# Side-chain edits in a minibinder against a Brevibacillus helix-turn-helix protein

Target, a helix-turn-helix conjugative transposon-like domain-containing protein from Brevibacillus (possibly a single domain of it): MQKSESKDTTQLCNHTFSLMVDRAKSGDNEALIRVLEEMQPEIDSLAGFLKLPKEEGIQEITTRFIEKIRG

Starting minibinder, 93 residues: QNPRNRPFSIRPTLRRIFLLVVAAAKKKEAERARREPGFSEEEAGRFIAETALSAYVDALLSVNREYKRNGGVTTAGDGERIARELVSSVRNA

Computed backbone of the complex, before any changes:
């Protein structure tokens, strides 16, 4: 659409991603969801090791991801 | 391509690190299997997934910390150093 905000998406992705990670660690659930959405390919790959139905494996990896981000 | 060095993008760096920590987790599971046989395929898969997930979340946090420490700049050398440290951490854990 408009090129004024998207002309340097690499820089925005870095800053936006870093901000989402910081906020997710601090308890912001909306930021956490966005981090999980960005990490979906990795979550899917790890779920493939679990010998579970796909949706159950993804849910388990996602739960573990949240636990590790939040400590 | 720009003639000046550009900082690493966080997401492409994390994708490369992910592949490395998964490979390291698989190697660590194979070494464990030689020393302590008896894991089922399900237990072996859980070992790989947990080992890689733990290392990858550590990578995510380390890359983010390095990005912020450098004032929003992460170099190619920083990404390689972080990747090597994380692979070593997987082997020692």
């Amino acid at each position: 659409m408009q090129k004024s905000e998207s002309k340097d998406t690499t820089q925005l992705c870095n800053h936006t991603f870093s901000l989402m990670v910081d906020r997710a660690k601090s308890g912001d659930n909306e930021a956490l969801i966005r981090v999980l959405e960005e990490m979906q390919p990795e979550i899917d790959s790890l779920a493939g090791f679990l010998k579970l139905p796909k949706e159950e494996g993804i849910q388990e990896i996602t739960t573990r991801f949240i636990e590790k981000i939040r400590g | 391509q720009n003639p000046r060095n550009r900082p690493f993008s966080i997401r492409p760096t994390l994708r490369r690190i992910f592949l490395l920590v998964v490979a390291a987790a698989k190697k660590k599971e194979a070494e464990r299997a030689r020393r302590e046989p008896g894991f089922s395929e399900e237990e072996a898969g859980r070992f790989i997934a947990e080992t890689a997930l733990s290392a990858y979340v550590d990578a995510l946090l380390s890359v983010n910390r390095e990005y912020k420490r450098n004032g929003g700049v992460t170099t190619a050398g920083d990404g390689e150093r972080i990747a090597r440290e994380l692979v070593s951490s997987v082997r020692n854990a």

The target site was mostly helical. Its hydrophobic surface included Phe17, Met39, Leu46, Phe49, Leu50 and Phe65, alongside polar Asn14 and Ser18, acidic Asp22, Glu38 and Glu42, and basic Arg64 and Lys68. The binder met it with helices 1 and 2.

All structures and binding outcomes here were computed, not measured. Each design edited the best binder so far, called the reference, and was compared with it.

## 1. Phe18→Gln and Leu60→Lys

Phe18→Gln in helix 1 and Leu60→Lys in helix 2 were predicted to diminish binding greatly. Phe18 had rested against target Glu42, Ser45 and Leu46, and Leu60 against target Phe17, Val21 and Phe65. The variant could not be placed reliably. Putting an amide and a charge against largely hydrophobic surfaces was probably costly, though neither edit was isolated. The start remained the reference.

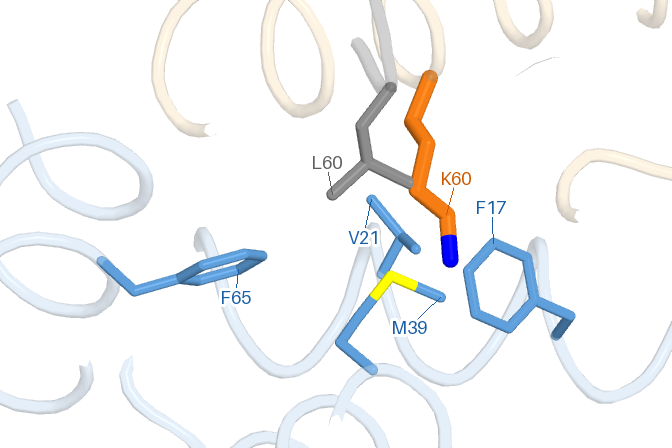
Leu60→Lys laid onto the earlier pose, with the old side chain gray, the new one orange, and target Phe17, Val21, Met39 and Phe65 blue. These views use one predicted model apiece and draw its polar contacts as dashes; the description keeps to bonds found in a majority of the models.

## 2. Ser9→His and Arg46→Phe

Ser9→His in the opening loop and Arg46→Phe in helix 2 left expected affinity about the same. Phe46 gave up a salt bridge to target Glu60 but kept target Leu50 and reached target Arg64, so added packing may have offset the lost charge pair. His9 only grazed target Asn14. Neither edit was kept.

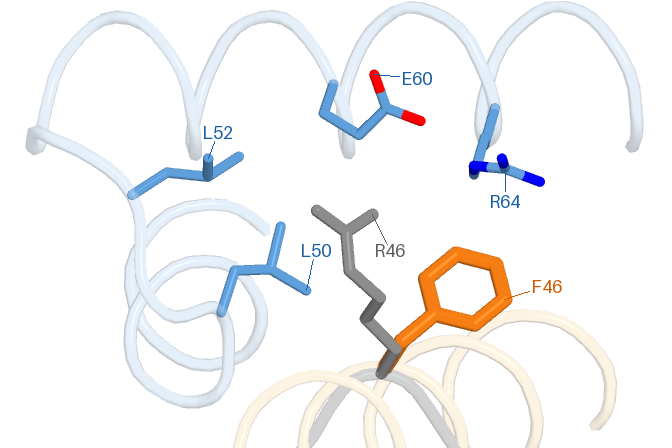
Arg46→Phe with target Leu50, Leu52, Glu60 and Arg64.

## 3. Phe8→Arg and Glu41→Ser

With Phe8→Arg in the opening loop and Glu41→Ser in helix 2, predicted binding hardly moved. Both positions stayed marginal, near target Asn14 and Lys51 respectively. Elsewhere, binder Tyr56 lost its hydrogen bond to target Glu42, suggesting that this bond was dispensable. The reference stood.

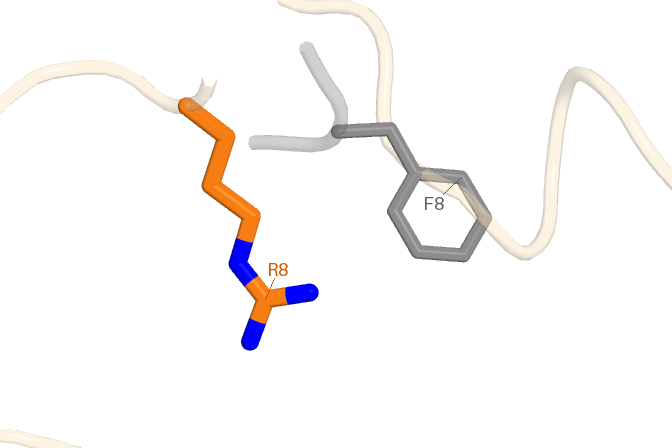
Phe8→Arg, with the old binder laid onto the new pose and no target residue close enough to draw.

## 4. Gly45→Lys and Tyr56→Asp

The helix 2 edits Gly45→Lys and Tyr56→Asp were expected to reduce affinity sharply. Gly45 had only skimmed target Phe49 and Leu50, whereas Tyr56 had lain against target Met39 and Glu42. No dependable pose emerged. Aspartate plausibly removed ring packing and repelled target Glu42, although Lys45 may also have contributed. Both were dropped.

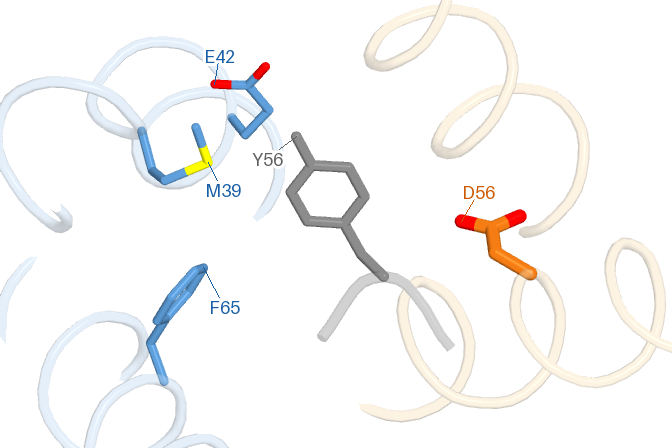
Tyr56→Asp laid onto the earlier pose, with target Met39, Glu42 and Phe65.

## 5. Tyr67→Phe and Val73→Gln

Tyr67→Phe in helix 2 and Val73→Gln in the following loop made little difference to predicted binding. The ring still met target Asn14, His15 and Ser18, so the hydroxyl's lost hydrogen bond to the target His15 backbone seemed unimportant. Position 73 had no lasting contact either way. Neither edit was retained.

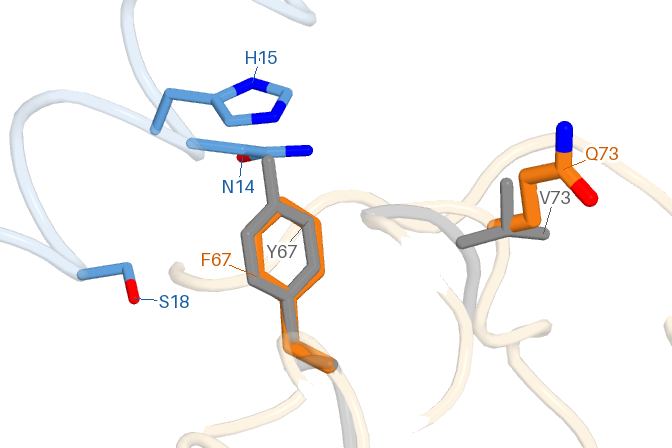
Tyr67→Phe and Val73→Gln with target Asn14, His15 and Ser18.

## 6. Phe8→Val and Thr13→Leu

Phe8→Val in the opening loop and Thr13→Leu in helix 1 were predicted to boost binding. The contacts did not explain this: position 8 still just brushed target Asn14, and position 13 formed no steady contact. Leucine suits helices better than threonine and might have steadied helix 1, but the gain belonged to the pair. This design became the reference.

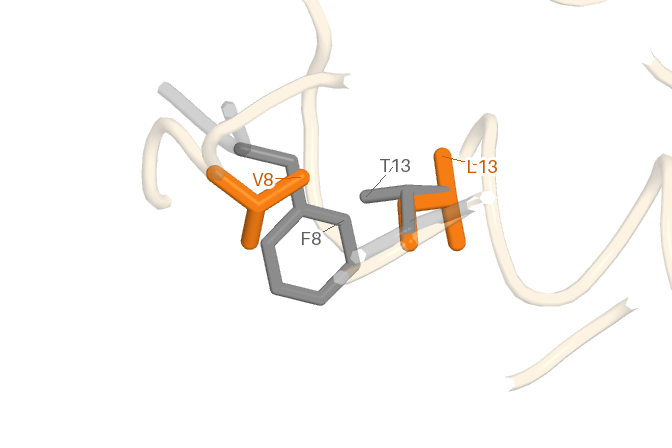
Phe8→Val and Thr13→Leu, with no target residue near enough to draw.

## 7. Tyr67→Ser and Lys68→Ile

After Tyr67→Ser and Lys68→Ile, late in helix 2, expected affinity was essentially unchanged. Ser67 replaced the ring's contacts with a hydrogen bond to target Ser18. Ile68 lay against target Ser18 and Asp22, without lysine's salt bridge to the latter. Binder Asn64 also lost its hydrogen bond to target Asp22 but reached target Phe17. This polar edge apparently accepted several arrangements, and the reference stayed.

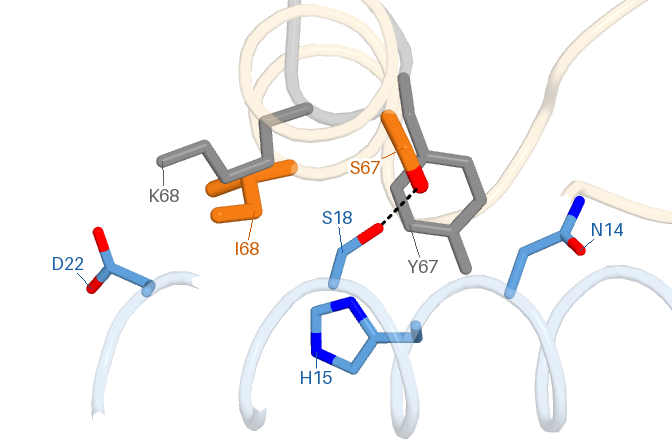
Tyr67→Ser and Lys68→Ile with target Asn14, His15, Ser18 and Asp22.

## 8. Tyr56→Phe and Thr74→Phe

Together, Tyr56→Phe in helix 2 and Thr74→Phe in the following loop were expected to enhance affinity. Phe56 lost the hydrogen bond to target Glu42, stayed against target Met39 and Glu42, and added target Phe65. Phe74 came lightly against target Asn14, to which binder Val8 gained a backbone hydrogen bond. A less polar ring may have suited the target's Met39 and Phe65 better, though the edits were made together. Both were carried forward in the new reference.

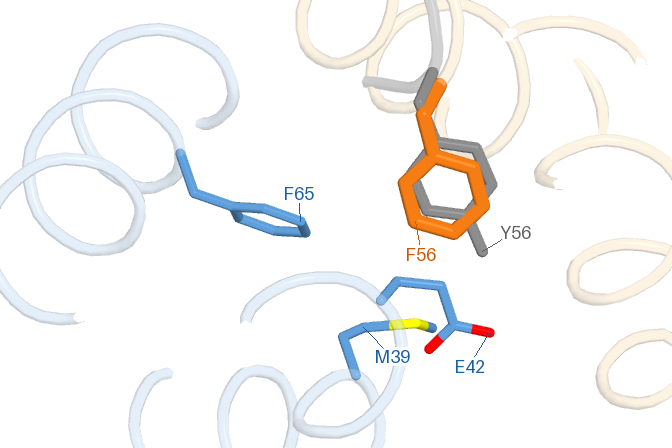
Tyr56→Phe with target Met39, Glu42 and Phe65.

## 9. Gly45→Tyr and Ala49→Met

Gly45→Tyr and Ala49→Met in helix 2 left predicted binding level. Where the small residues had scarcely reached the target, Tyr45 now met target Phe49, and Met49 met target Leu46, Phe49, Leu50 and Ile61. Binder Arg15 also gained a salt bridge to target Glu42. Why these additions brought no benefit was unclear, and the edits were set aside.

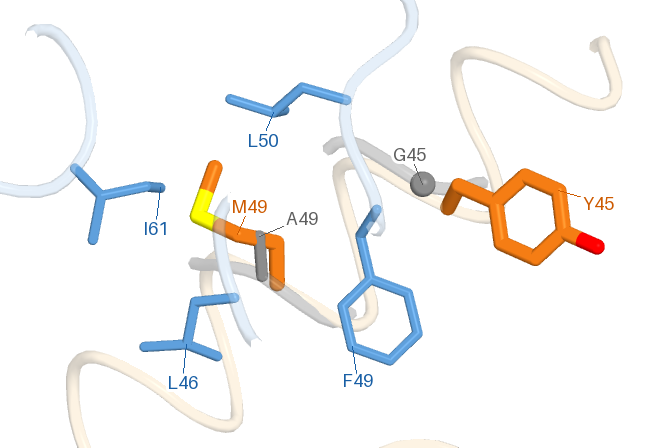
Ala49→Met and Gly45→Tyr with target Leu46, Phe49, Leu50 and Ile61.

## 10. Leu14→Ala and Glu41→Ile

Leu14→Ala in helix 1 and Glu41→Ile in helix 2 were predicted to diminish binding. Leu14 had leaned on target Phe17, while alanine held no steady contact. Ile41 settled against target Lys51. Losing hydrophobic cover on target Phe17 was the likelier cause, since position 41 had tolerated serine. The reference was retained.

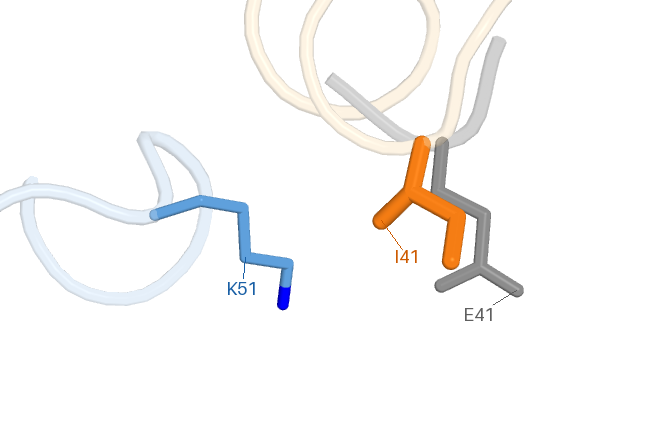
Glu41→Ile with target Lys51.

## 11. Ile48→Phe and Gly72→Leu

Combining Ile48→Phe in helix 2 with Gly72→Leu in the following loop was expected to reduce affinity. Phe48 still touched target Phe49, but binder Val22 no longer did, and Leu72 only grazed target Gln11 and His15. The larger ring may have crowded Val22 aside, or the loop may have needed glycine's flexibility. Both edits were discarded.

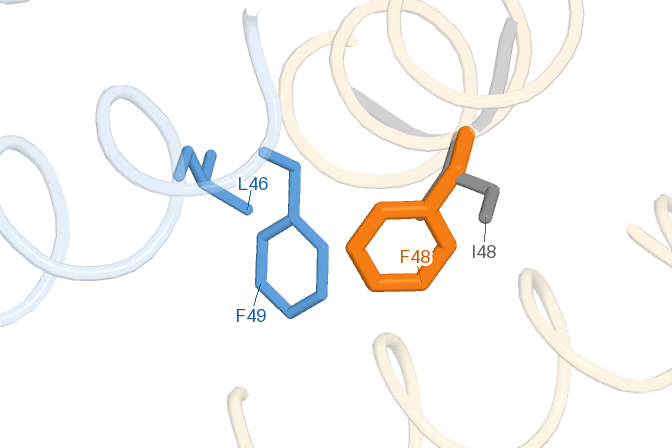
Ile48→Phe with target Leu46 and Phe49.

## 12. Tyr67→Phe and Val73→Thr

Tyr67→Phe, this time with the loop edit Val73→Thr, had no appreciable effect on predicted binding. As in design 5, the ring kept its neighbors and lost the hydrogen bond to target His15. Thr73 brushed target Gln11, to which binder Phe74 gained a backbone hydrogen bond. The reference did not change.

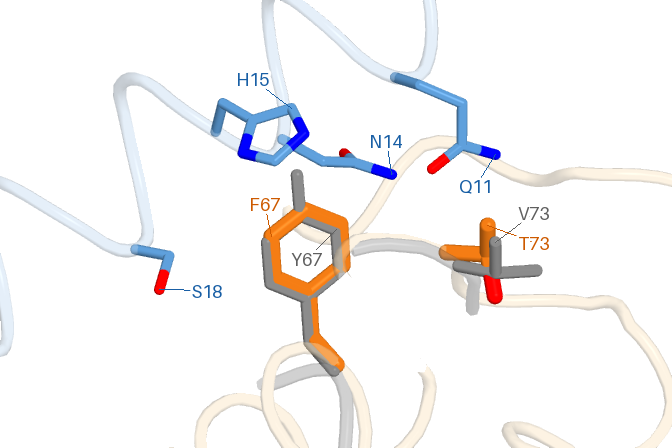
Tyr67→Phe and Val73→Thr with target Gln11, Asn14, His15 and Ser18.

## 13. Ser54→Lys and Leu60→His

With Ser54→Lys and Leu60→His in helix 2, expected affinity held steady. Position 54 stayed against target Lys68. His60 kept target Phe17 and Phe65 and exchanged target Ile69 for Met39. A mostly neutral ring could plausibly occupy this hydrophobic patch more easily than the charged lysine of design 1. Neither edit was adopted.

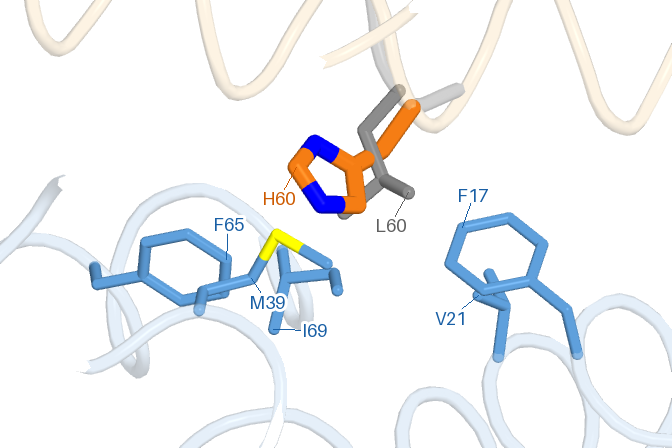
Leu60→His with target Phe17, Val21, Met39, Phe65 and Ile69.

## 14. Lys26→Phe and Phe74→Val

Lys26→Phe in helix 1 and the loop edit Phe74→Val were predicted to leave binding much as it was. Lysine's aliphatic stem and the new ring apparently served equally against target Phe49. Val74 lost the faint contact with target Asn14, hinting that design 8 owed more to Phe56. The reference stood.

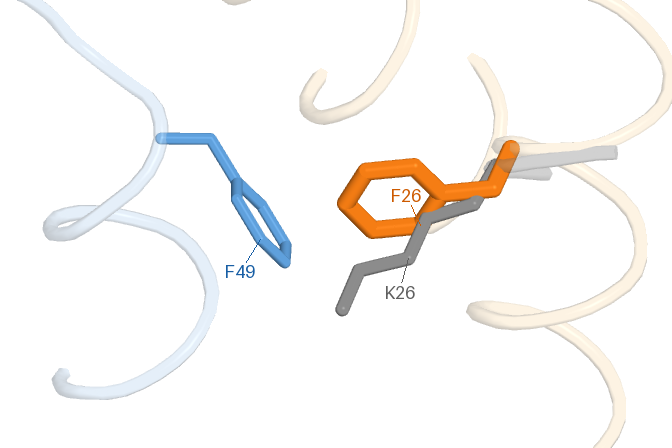
Lys26→Phe with target Phe49.

## 15. Glu50→Gln and Phe56→Arg

The helix 2 pair Glu50→Gln and Phe56→Arg gave similar expected affinity to the reference. Gln50 lost the salt bridges to target Arg64 and Lys68. Arg56 gave up target Phe65, kept target Met39 and formed a salt bridge with target Glu42, as binder Arg11 lost its own. Unlike aspartate, arginine offered a long stem and a complementary charge, which may have compensated. Neither edit was kept.

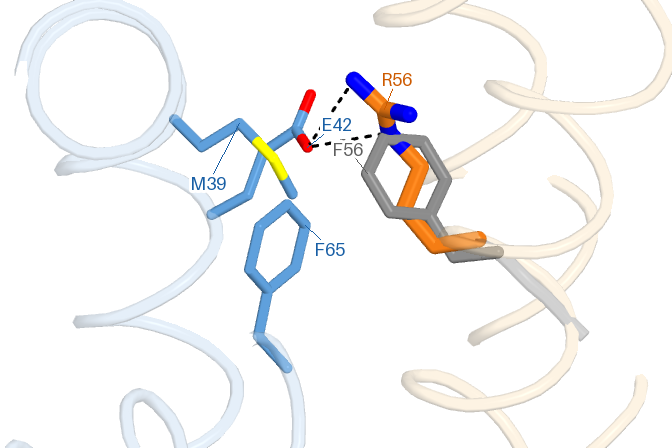
Phe56→Arg with target Met39, Glu42 and Phe65.

## 16. Ser9→Tyr and Gly45→Leu

Ser9→Tyr in the opening loop and Gly45→Leu in helix 2 were predicted neither to boost nor to diminish binding. Tyr9 reached target Cys13, and Leu45 met target Phe49 and Lys51. As in design 9, position 45 seemed to accept bulk without rewarding it. The edits were not carried forward.

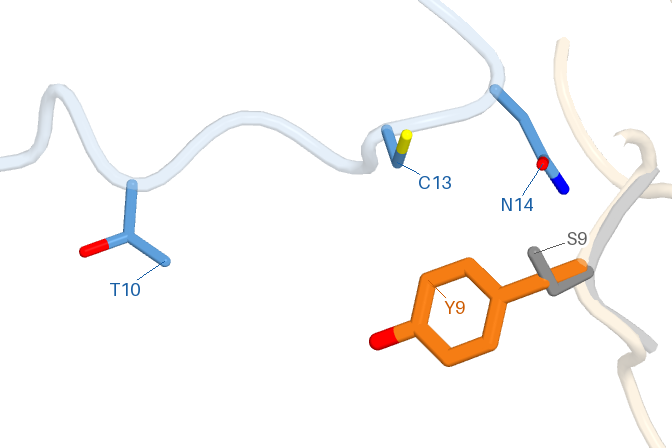
Ser9→Tyr with target Thr10, Cys13 and Asn14.

## 17. Ser9→Leu and Arg84→Ser

Ser9→Leu in the opening loop and Arg84→Ser in helix 3 scarcely altered expected affinity. Leu9 rested on target Thr10, whereas serine had skimmed target Asn14, and position 84 had no steady contact in either form. Extra packing from position 9 again appeared to add little, and the reference remained.

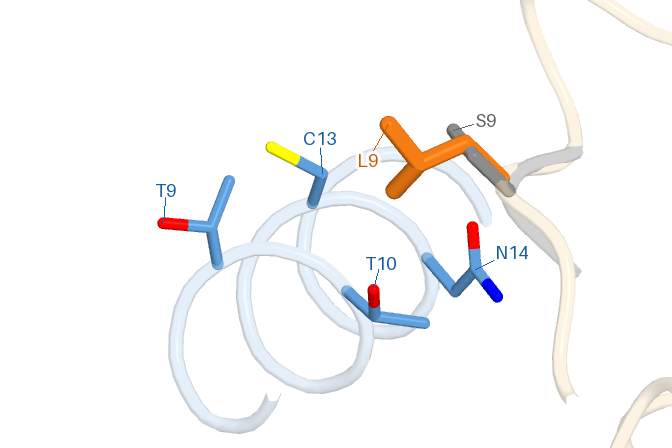
Ser9→Leu with target Thr9, Thr10, Cys13 and Asn14.

## What the target wants from a binder

Design 8 was best overall, carrying Phe8→Val, Thr13→Leu, Tyr56→Phe and Thr74→Phe. It was predicted to bind far better than the start, with a confidently modelled interface.

Final sequence: QNPRNRPVSIRPLLRRIFLLVVAAAKKKEAERARREPGFSEEEAGRFIAETALSAFVDALLSVNREYKRNGGVFTAGDGERIARELVSSVRNA

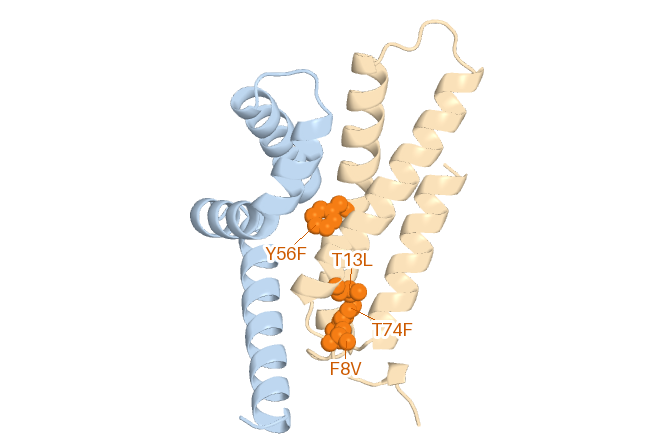
The final complex, with the target pale blue, the binder pale orange and side chains that differ from the start as orange spheres.

The predictions favored a hydrophobic face across helices 1 and 2. Binder Ile10, Leu14 and Leu60 covered target Phe17, and binder Phe18 and Leu53 met target Leu46. Binder Leu53, Phe56, Val57 and Leu60 surrounded target Phe65, while binder Val22, Lys26 and Ile48 enclosed target Phe49. Position 56 suited phenylalanine and tolerated arginine, and position 60 accepted leucine or histidine.

Around this face, binder Arg11 paired with target Glu38 and Glu42, and binder Asn64 hydrogen-bonded to target Ser18 and Asp22. The polar contacts of binder positions 46, 50, 67 and 68 appeared replaceable, and bulk at 9, 45 and 49 brought no predicted gain.

Judging from paired edits, the predictions favored avoiding glutamine at binder position 18 with lysine at 60, an acid at 56 beside target Glu42, a shortened side chain at 14, and phenylalanine at 48 with leucine at 72.